Q: The target is dephospho-CoA kinase from Acidobacteriota.

Target sequence: MAGHTVSSVFCDRIYFNPMSVSARYFGLTGGIASGKSTVAAMLRELGAYIVDADKVGHEMLLSTSPAFAELVAAFGRRILDSAGRIDRSKLGSLVFADPAKLQQLNRIVHPRIIERIGQMAAEHCKQNPRAVVVVDAALIYETGIPGRFVKTMVAWCRPEQQVERLIEKTGLSREEAEKRIASQMPADEKRRRADFVIDCSGSLEETRRQVEALYPVLKQLALSE

Starting minibinder sequence: DEESEEDREFEEMVYKAILKVKKEIEDVIENGDGLDEDEKKEILEELEEEYYQLQLIAWLLIN

A model of the two together, with the target as the first chain:
């Protein structure tokens, strides 16, 4: 399985120090155009607290982030746009060319992302001990972090549907859509690895029925030790 | 605008790199290129680390 091997970057002492082991949360993932956002919305409607891990990741690059000054110190003002914000393309091009800089970027941001996710979950559970907390993240398996969740859920649809839905959403050519989907772990592989599968191939009502059936199971698991 | 075009160019570069590494991994697994099992394992570990690092770039900087 490509991409799951824990590297020295993820084995950093900060990543694996369980400073807040009382926080319990589930993982929700799904391939491009698979229905993940729909499932997340349905879980939220049922009372789940959704932590958007992709948004947390992007927020680490904002000038309001505690990581911002460290990123600028590490990579120089060359990664900034004319407004003084981190330019993702400039940062990406710099670290893409140099594996040591990529490792440095990861050392700065990834521990903060993991810590922030845990903090958000713990803060919510402090006031709501029976809460169902779900971390919504597109690339759980590709980034090698699936072992951090009580259980994982995947929003899945048939691979041909992913292509069709991505074309409809983005206007990409079929060839371009297929390349983008192929860059991720195949949908059937995610389906095979997940503890729970929500089949989003059918109607919204069929998806909702599955989410509604799953939610009591999540509540029971959230109470268990 | 130029910022949007630069973003698209960067995204394409990253996806091409991911697909290239993914194909290299598949080729080593399926064809072996005359390698013994220890050499094959070492090569796969290096390629998988590169794949993982590129996926981190995609996750953090594109999505």
């Amino acid at each position: 399985m490509a991409g799951h091997t824990v590297s020295s970057v993820f084995c950093d002492r900060i990543y694996f120090n369980p400073m807040s082991v009382s926080a319990r949360y589930f993982g929700l993932t799904g391939g491009i155009a698979s229905g993940k956002s729909t499932v997340a919305a349905m879980l939220r409607e049922l009372g789940a607290y959704i932590v958007d891990a992709d948004k947390v990741g992007h927020e680490m690059l904002l000038s309001t982030s505690p990581a911002f000054a460290e990123l600028v110190a590490a990579f120089g003002r060359r990664i900034l746009d004319s407004a003084g914000r981190i330019d993702r393309s400039k940062l990406g091009s710099l670290v893409f060319a140099d594996p040591a800089k990529l490792q440095q970027l990861n050392r700065i941001v990834h521990p903060r992302i993991i810590e922030r996710i845990g903090q958000m979950a713990a803060e919510h559970c402090k006031q709501n001990p029976r809460a169902v907390v779900v971390v919504d993240a597109a690339l759980i398996y590709e980034t090698g972090i699936p072992g951090r969740f009580v259980k994982t859920m995947v929003a899945w649809c048939r691979p041909e549907q992913q292509v069709e839905r991505l074309i409809e959403k983005t206007g990409l050519s079929r060839e371009e859509a297929e390349k983008r989907i192929a860059s991720q772990m195949p949908a059937d592989e995610k389906r095979r690895r997940a503890d729970f599968v929500i089949d989003c191939s059918g109607s919204l009502e069929e998806t909702r029925r599955q989410v509604e059936a799953l939610y009591p199971v999540l509540k029971q698991l959230a109470l268990s030790e | 605008d130029e910022e949007s075009e630069e973003d698209r160019e960067f995204e394409e570069m990253v996806y091409k790199a991911i697909l290239k590494v993914k194909k290299e991994i598949e080729d080593v697994i399926e064809n072996g290129d005359g390698l013994d099992e220890d050499e094959k394992k070492e090569i796969l570990e290096e390629l998988e680390e590169e794949y993982y690092q590129l996926q981190l770039i995609a996750w953090l900087l594109i999505n």

A: All structures and effects on binding here are computed, judged from a predicted interface rather than measured.

Q: The first trial makes the binder replacements I18K and W59Q. What happens?

A: I18 rests against target S183, while W59 hydrogen-bonds to target D54 and lies against I113 and L139. The variant is predicted to bind more tightly and becomes the parent, the design on which further replacements are made. K18 only grazes the target, but Q59 keeps contact with target L139 and hydrogen-bonds to its backbone. Binder E12 also gains a salt bridge to target R180. A slimmer polar side chain may suit position 59, though neither replacement is tested alone.

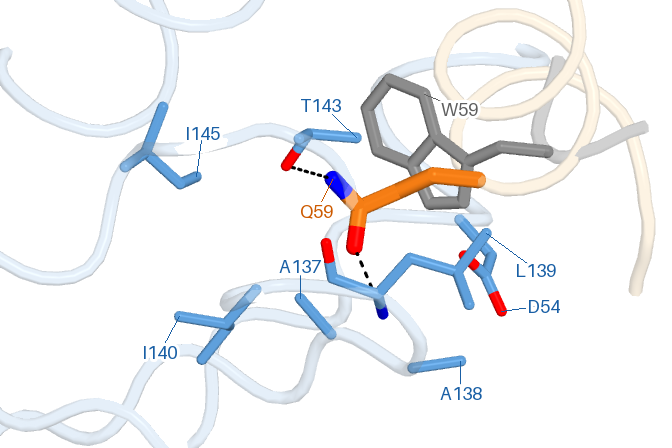
W59Q, with the old side chain gray, the new one orange and target residues, including D54, A138 and L139, blue. Each close-up shows one of several predicted models, with close polar atoms joined by dashes; the discussion ignores those that don't recur across predictions.

Q: What about F10L, E50H and Y52N?

A: F10 touches target R88 and F96, E50 meets target P99, and Y52 hydrogen-bonds to the backbone of target T143. The modelled interaction gets much stronger, so all three carry forward into the parent. L10 retains target R88, H50 retains target P99, and N52 just brushes target E142. The binder shifts, adding hydrogen bonds from its E6 and E9 to target S89. Smaller side chains may allow better seating, but no single replacement can take the credit.

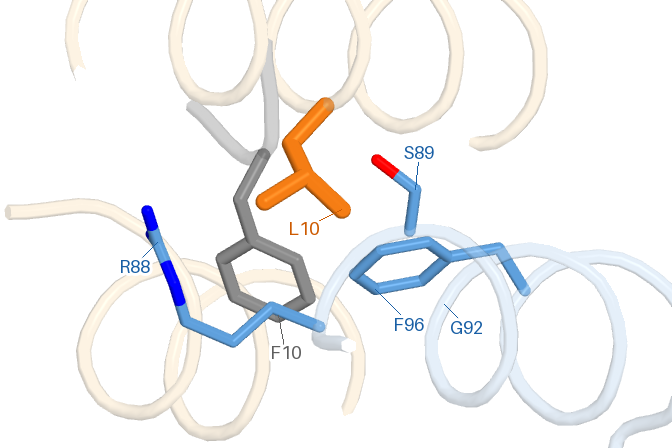
F10L beside target R88, S89, G92 and F96.

Q: How do Q55R and I62F fare?

A: Q55 sits loosely near target E142 and S183, and the backbone of I62 hydrogen-bonds to target H58. The pair is predicted to weaken binding greatly, and the parent stays. R55 reaches target E142, but F62 loses the backbone bond, and binder E6, E9 and Y51 each lose a hydrogen bond. The added bulk may nudge both helices out of place.

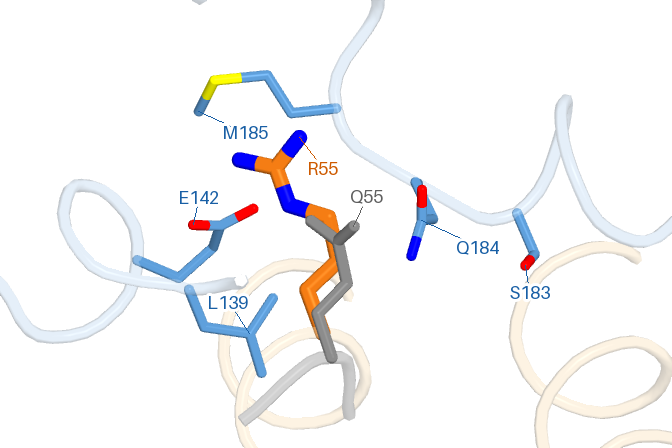
Q55R among target L139, E142, S183 and M185.

Q: And I62F with D1S and N63G?

A: D1 has no lasting contact, while I62 and N63 both hydrogen-bond to target H58. This variant is predicted to bind far more weakly. S1 remains free, both bonds disappear, and binder E6 loses its bonds to the target backbone. Both trials with F62 lose that position's bond, suggesting the ring fits poorly, and flexible glycine may loosen the tail further.

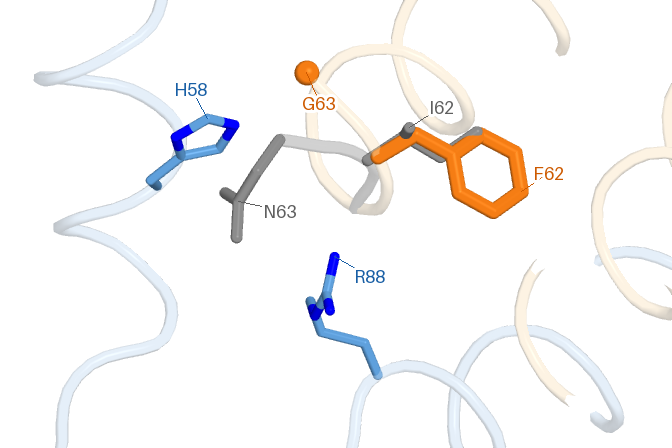
N63G and I62F near target H58 and R88.

Q: What do E6D and L60F do?

A: E6 forms a salt bridge with target R88 and hydrogen-bonds to the target backbone at R88 and S89. L60 nestles among target G57, L61, L105 and V109. The replacements are predicted to be strongly deleterious. D6 bonds only to target S89, while F60 reaches target M60 and I113 but leaves L105. Aspartate may be too short to do glutamate's job, despite having the same charge.

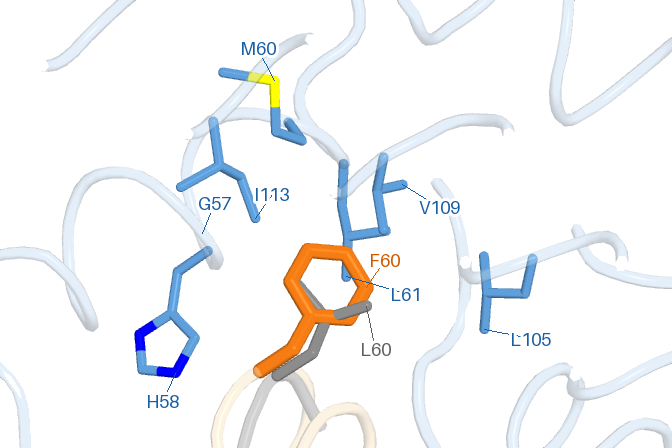
L60F amid target G57, M60, L61, V109 and I113.

Q: What comes of Y15D and Q53N?

A: Y15 leans on target K179, and Q53 on target L102 and Q103. The change is predicted to be roughly neutral and is not kept. D15 hardly reaches target K179, while N53 retains target L102 and adds a hydrogen bond to N106. Gains and losses may cancel, or neither original side chain may contribute much.

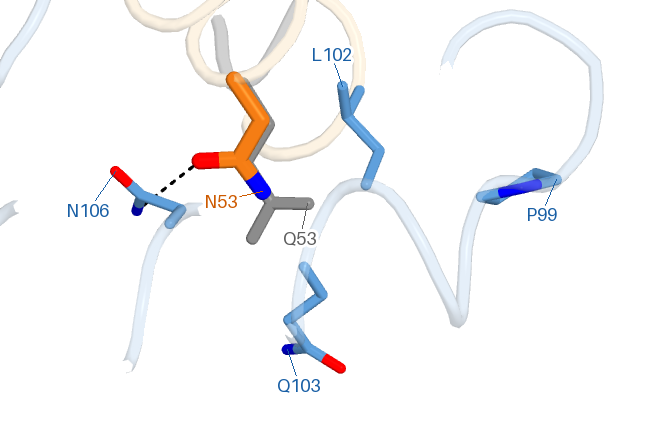
Q53N with target P99, L102, Q103 and N106.

Q: Suppose the replacements are D7E, Y15I and N63G?

A: D7 makes a salt bridge with target R88, Y15 touches target K179, and N63 hydrogen-bonds to target H58. The modelled interaction gets much weaker. I15 contacts target K179 and R180, but G63 loses the hydrogen bond, and neither E7 nor binder E6 now pairs with target R88. Those polar losses probably outweigh the added contact, and the exact reach of an acidic side chain again seems to matter.

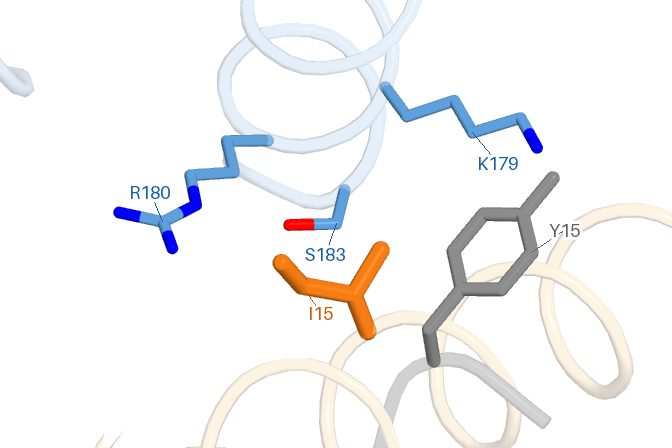
Y15I alongside target K179, R180 and S183.

Q: How about Y51F, Q55N and A58E?

A: Y51 hydrogen-bonds to the backbone of target S183, whereas Q55 and A58 make only glancing contacts, the latter with target F96. Together these are predicted to diminish binding sharply. All three new side chains merely skim the target, and F51 lacks the hydroxyl needed for the bond. That loss may contribute, as may the rearranged hydrogen bonds between the binder's tail and target H58.

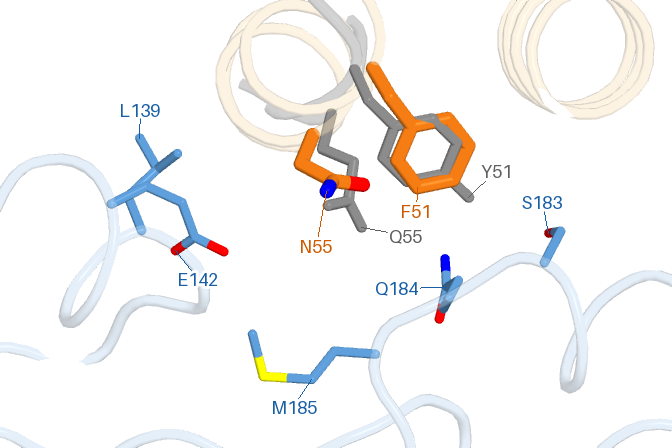
Q55N and Y51F near target L139, E142 and S183.

Q: What follows from A58L, Q59D and I62Y?

A: A58 grazes target F96. In the parent, Q59 hydrogen-bonds to target D54 and lies against A138 and L139, and the backbones of Q59 and I62 bond to target H58. The variant is predicted to bind much more weakly. L58 finds no stable partner, D59 retains only target L139, and Y62 bonds to the target backbone at R88 and G92. The binder shifts, and its E6 loses target R88. Repulsion from target D54 and the bulky tyrosine may both drive that movement.

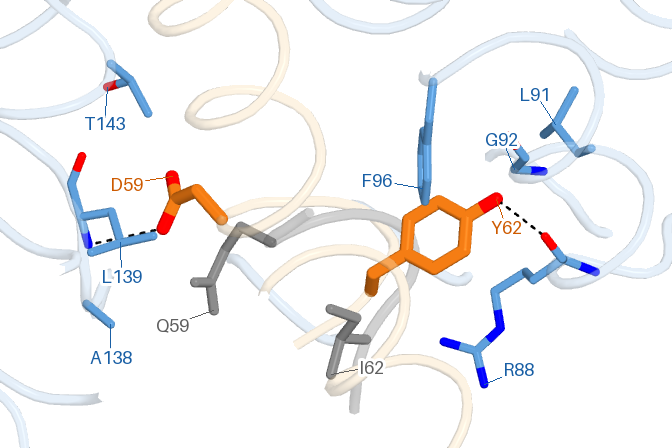
Q59D and I62Y with target R88, G92, F96 and L139.

Q: And Q53F with Q59E?

A: Q53 contacts target L102 and Q103, and Q59 has its hydrogen bond to target D54. The pair is predicted to weaken binding. F53 adds contact with target N106, but E59 puts a negative charge beside target D54 and loses that bond. Glutamine's amide can donate a hydrogen bond to aspartate and charged glutamate cannot, which likely explains some of the decline.

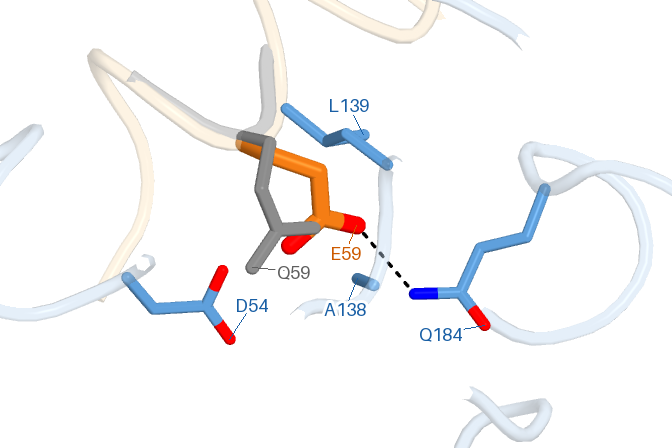
Q59E next to target D54, A138 and L139.

Q: What is the effect of Q55R with I57L?

A: Q55 touches the target only lightly, while I57 fits among target F96, L102, L105 and N106. The modelled interaction becomes far weaker. R55 meets target E142 and M185, and L57 gains target V95 but gives up L105 and N106. Leucine's different branching may fit less well. Both trials with R55 also cost binder E6 and E9 hydrogen bonds, so arginine may disturb the binder's seating.

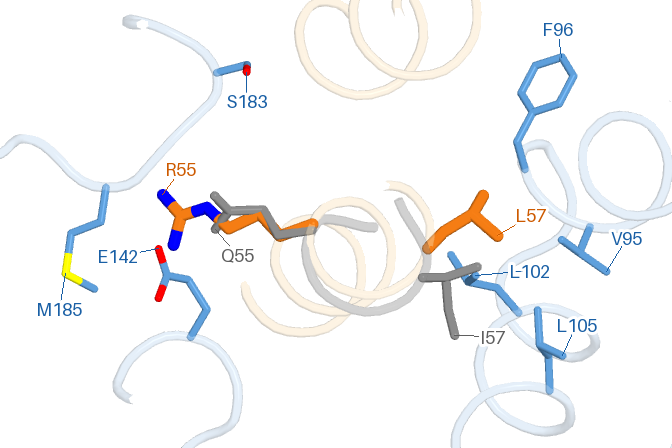
I57L and Q55R among target V95, F96, L102, E142 and M185.

Q: What if Q59E accompanies N52G?

A: N52 brushes target E142, and Q59 bonds to target D54 and H58. This combination is predicted to be deleterious. G52 has no settled contact, and E59 loses both bonds while staying close to target D54. A second decline with E59 supports charge repulsion as a cause, although glycine may also destabilize the helix.

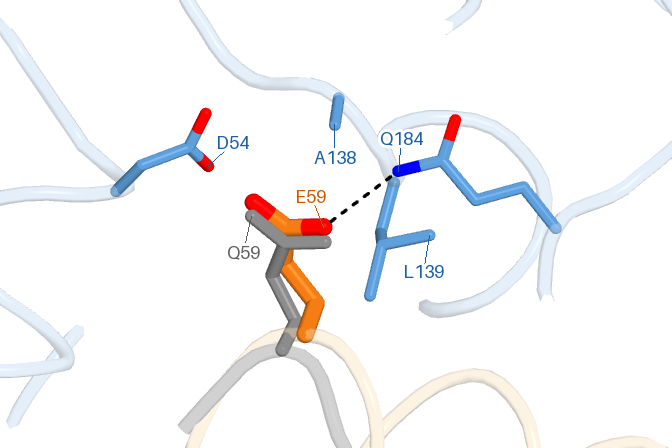
Q59E with target D54, A138, L139 and Q184.

Q: How does the binder respond to R8E and V14H?

A: R8 scarcely reaches target T170, and V14 rests on target F96. It is predicted to bind much more weakly. E8 makes no lasting contact, H14 still meets target F96, and neighbouring binder M13 loses target G92. Polar histidine may suit this hydrophobic patch poorly, but the contacts do not clearly explain so large a drop.

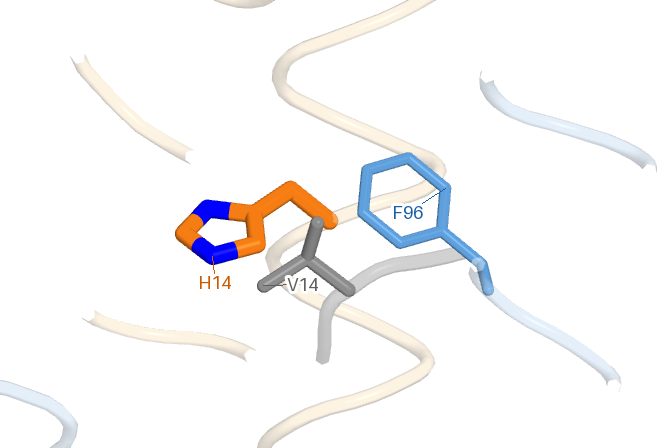
V14H beside target F96.

Q: What about E6Q, E9A and L61Q?

A: E6 engages target R88 and S89, and E9 hydrogen-bonds to that same serine. Binder L61 lies against target L91 and F96, with its backbone bonded to target R88. The set is predicted to diminish binding greatly. The variant cannot be placed reliably on the target, so its new contacts are unknown. Removing two acidic groups and a hydrophobic anchor together may leave too little to hold it.

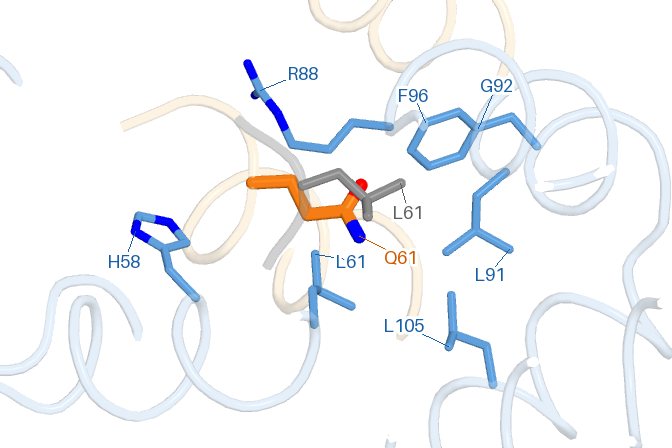
Binder L61Q, with the variant overlaid on the parent's pose, near target R88, L91 and F96.

Q: Where do E6L and Q55F lead?

A: E6 supplies its salt bridge and hydrogen bonds around target R88, while Q55 sits loosely near target E142. The modelled interaction gets much weaker. L6 touches target R88 and S89 without those bonds. F55 contacts target E142, S183 and Q184, but binder Y51 loses its bond to target S183. Nonpolar contact seems a poor substitute for these polar links.

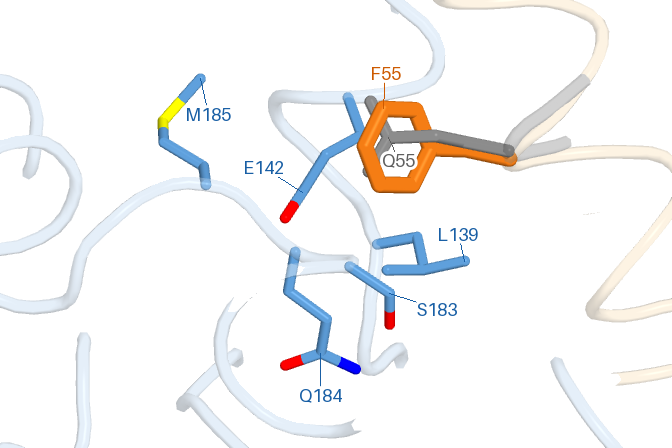
Q55F amid target E142, S183 and Q184.

Q: And E9D with E11P?

A: E9 hydrogen-bonds to target S89, and E11 forms a salt bridge with target R180. The pair is predicted to weaken binding, so the parent stands. D9 has no steady partner, P11 only grazes target R180, and binder E6 loses its hold on target R88. Aspartate may fall short, while proline removes a charge and probably distorts the helix.

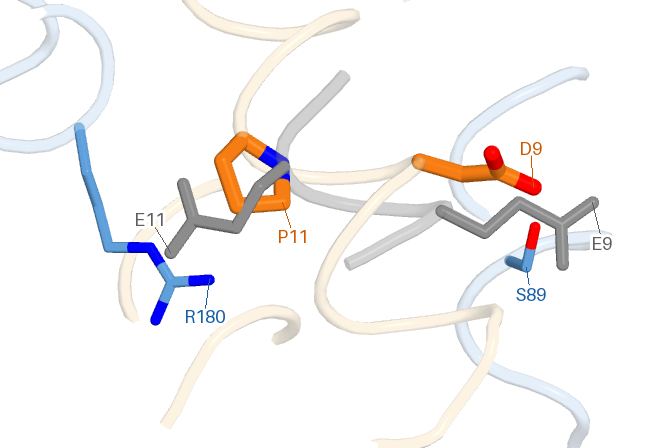
E11P and E9D near target R180 and S89.

Q: Which design is best overall?

A: The one from the second trial, carrying F10L, I18K, E50H, Y52N and W59Q, which is predicted to bind far more tightly than the starting design.

Its sequence: DEESEEDRELEEMVYKAKLKVKKEIEDVIENGDGLDEDEKKEILEELEEHYNQLQLIAQLLIN

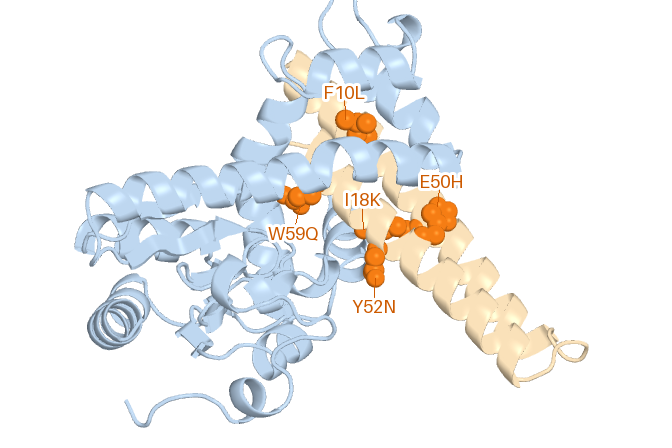
The whole final complex, with the target pale blue, the binder pale orange and side chains that differ from the start as orange spheres.

Q: What does this target want from a binder?

A: The predictions favor acidic side chains of the proper reach on the first helix: binder E6, D7 and E9 at target R88 and S89, and binder E11 and E12 at target R180 and K179. They favor hydrophobic binder M13, V14, L54, I57 and L61 around target F96, with binder L60 against target L105 and V109. Hydrogen bonds complete the modelled interface, from neutral binder Q59 to target D54, from binder K18 and Y51 to the backbone of target S183, and from the binder's tail to target H58.

Because the replacements come in groups, individual preferences remain inferences. Still, the predictions disfavor an acid at binder position 59, bulky side chains at 55, aromatic rings at 62, glycine at 63, proline at 11, and shortening or neutralizing E6. Extra contact is not expected to help when it costs the polar links to target R88, S89 and H58.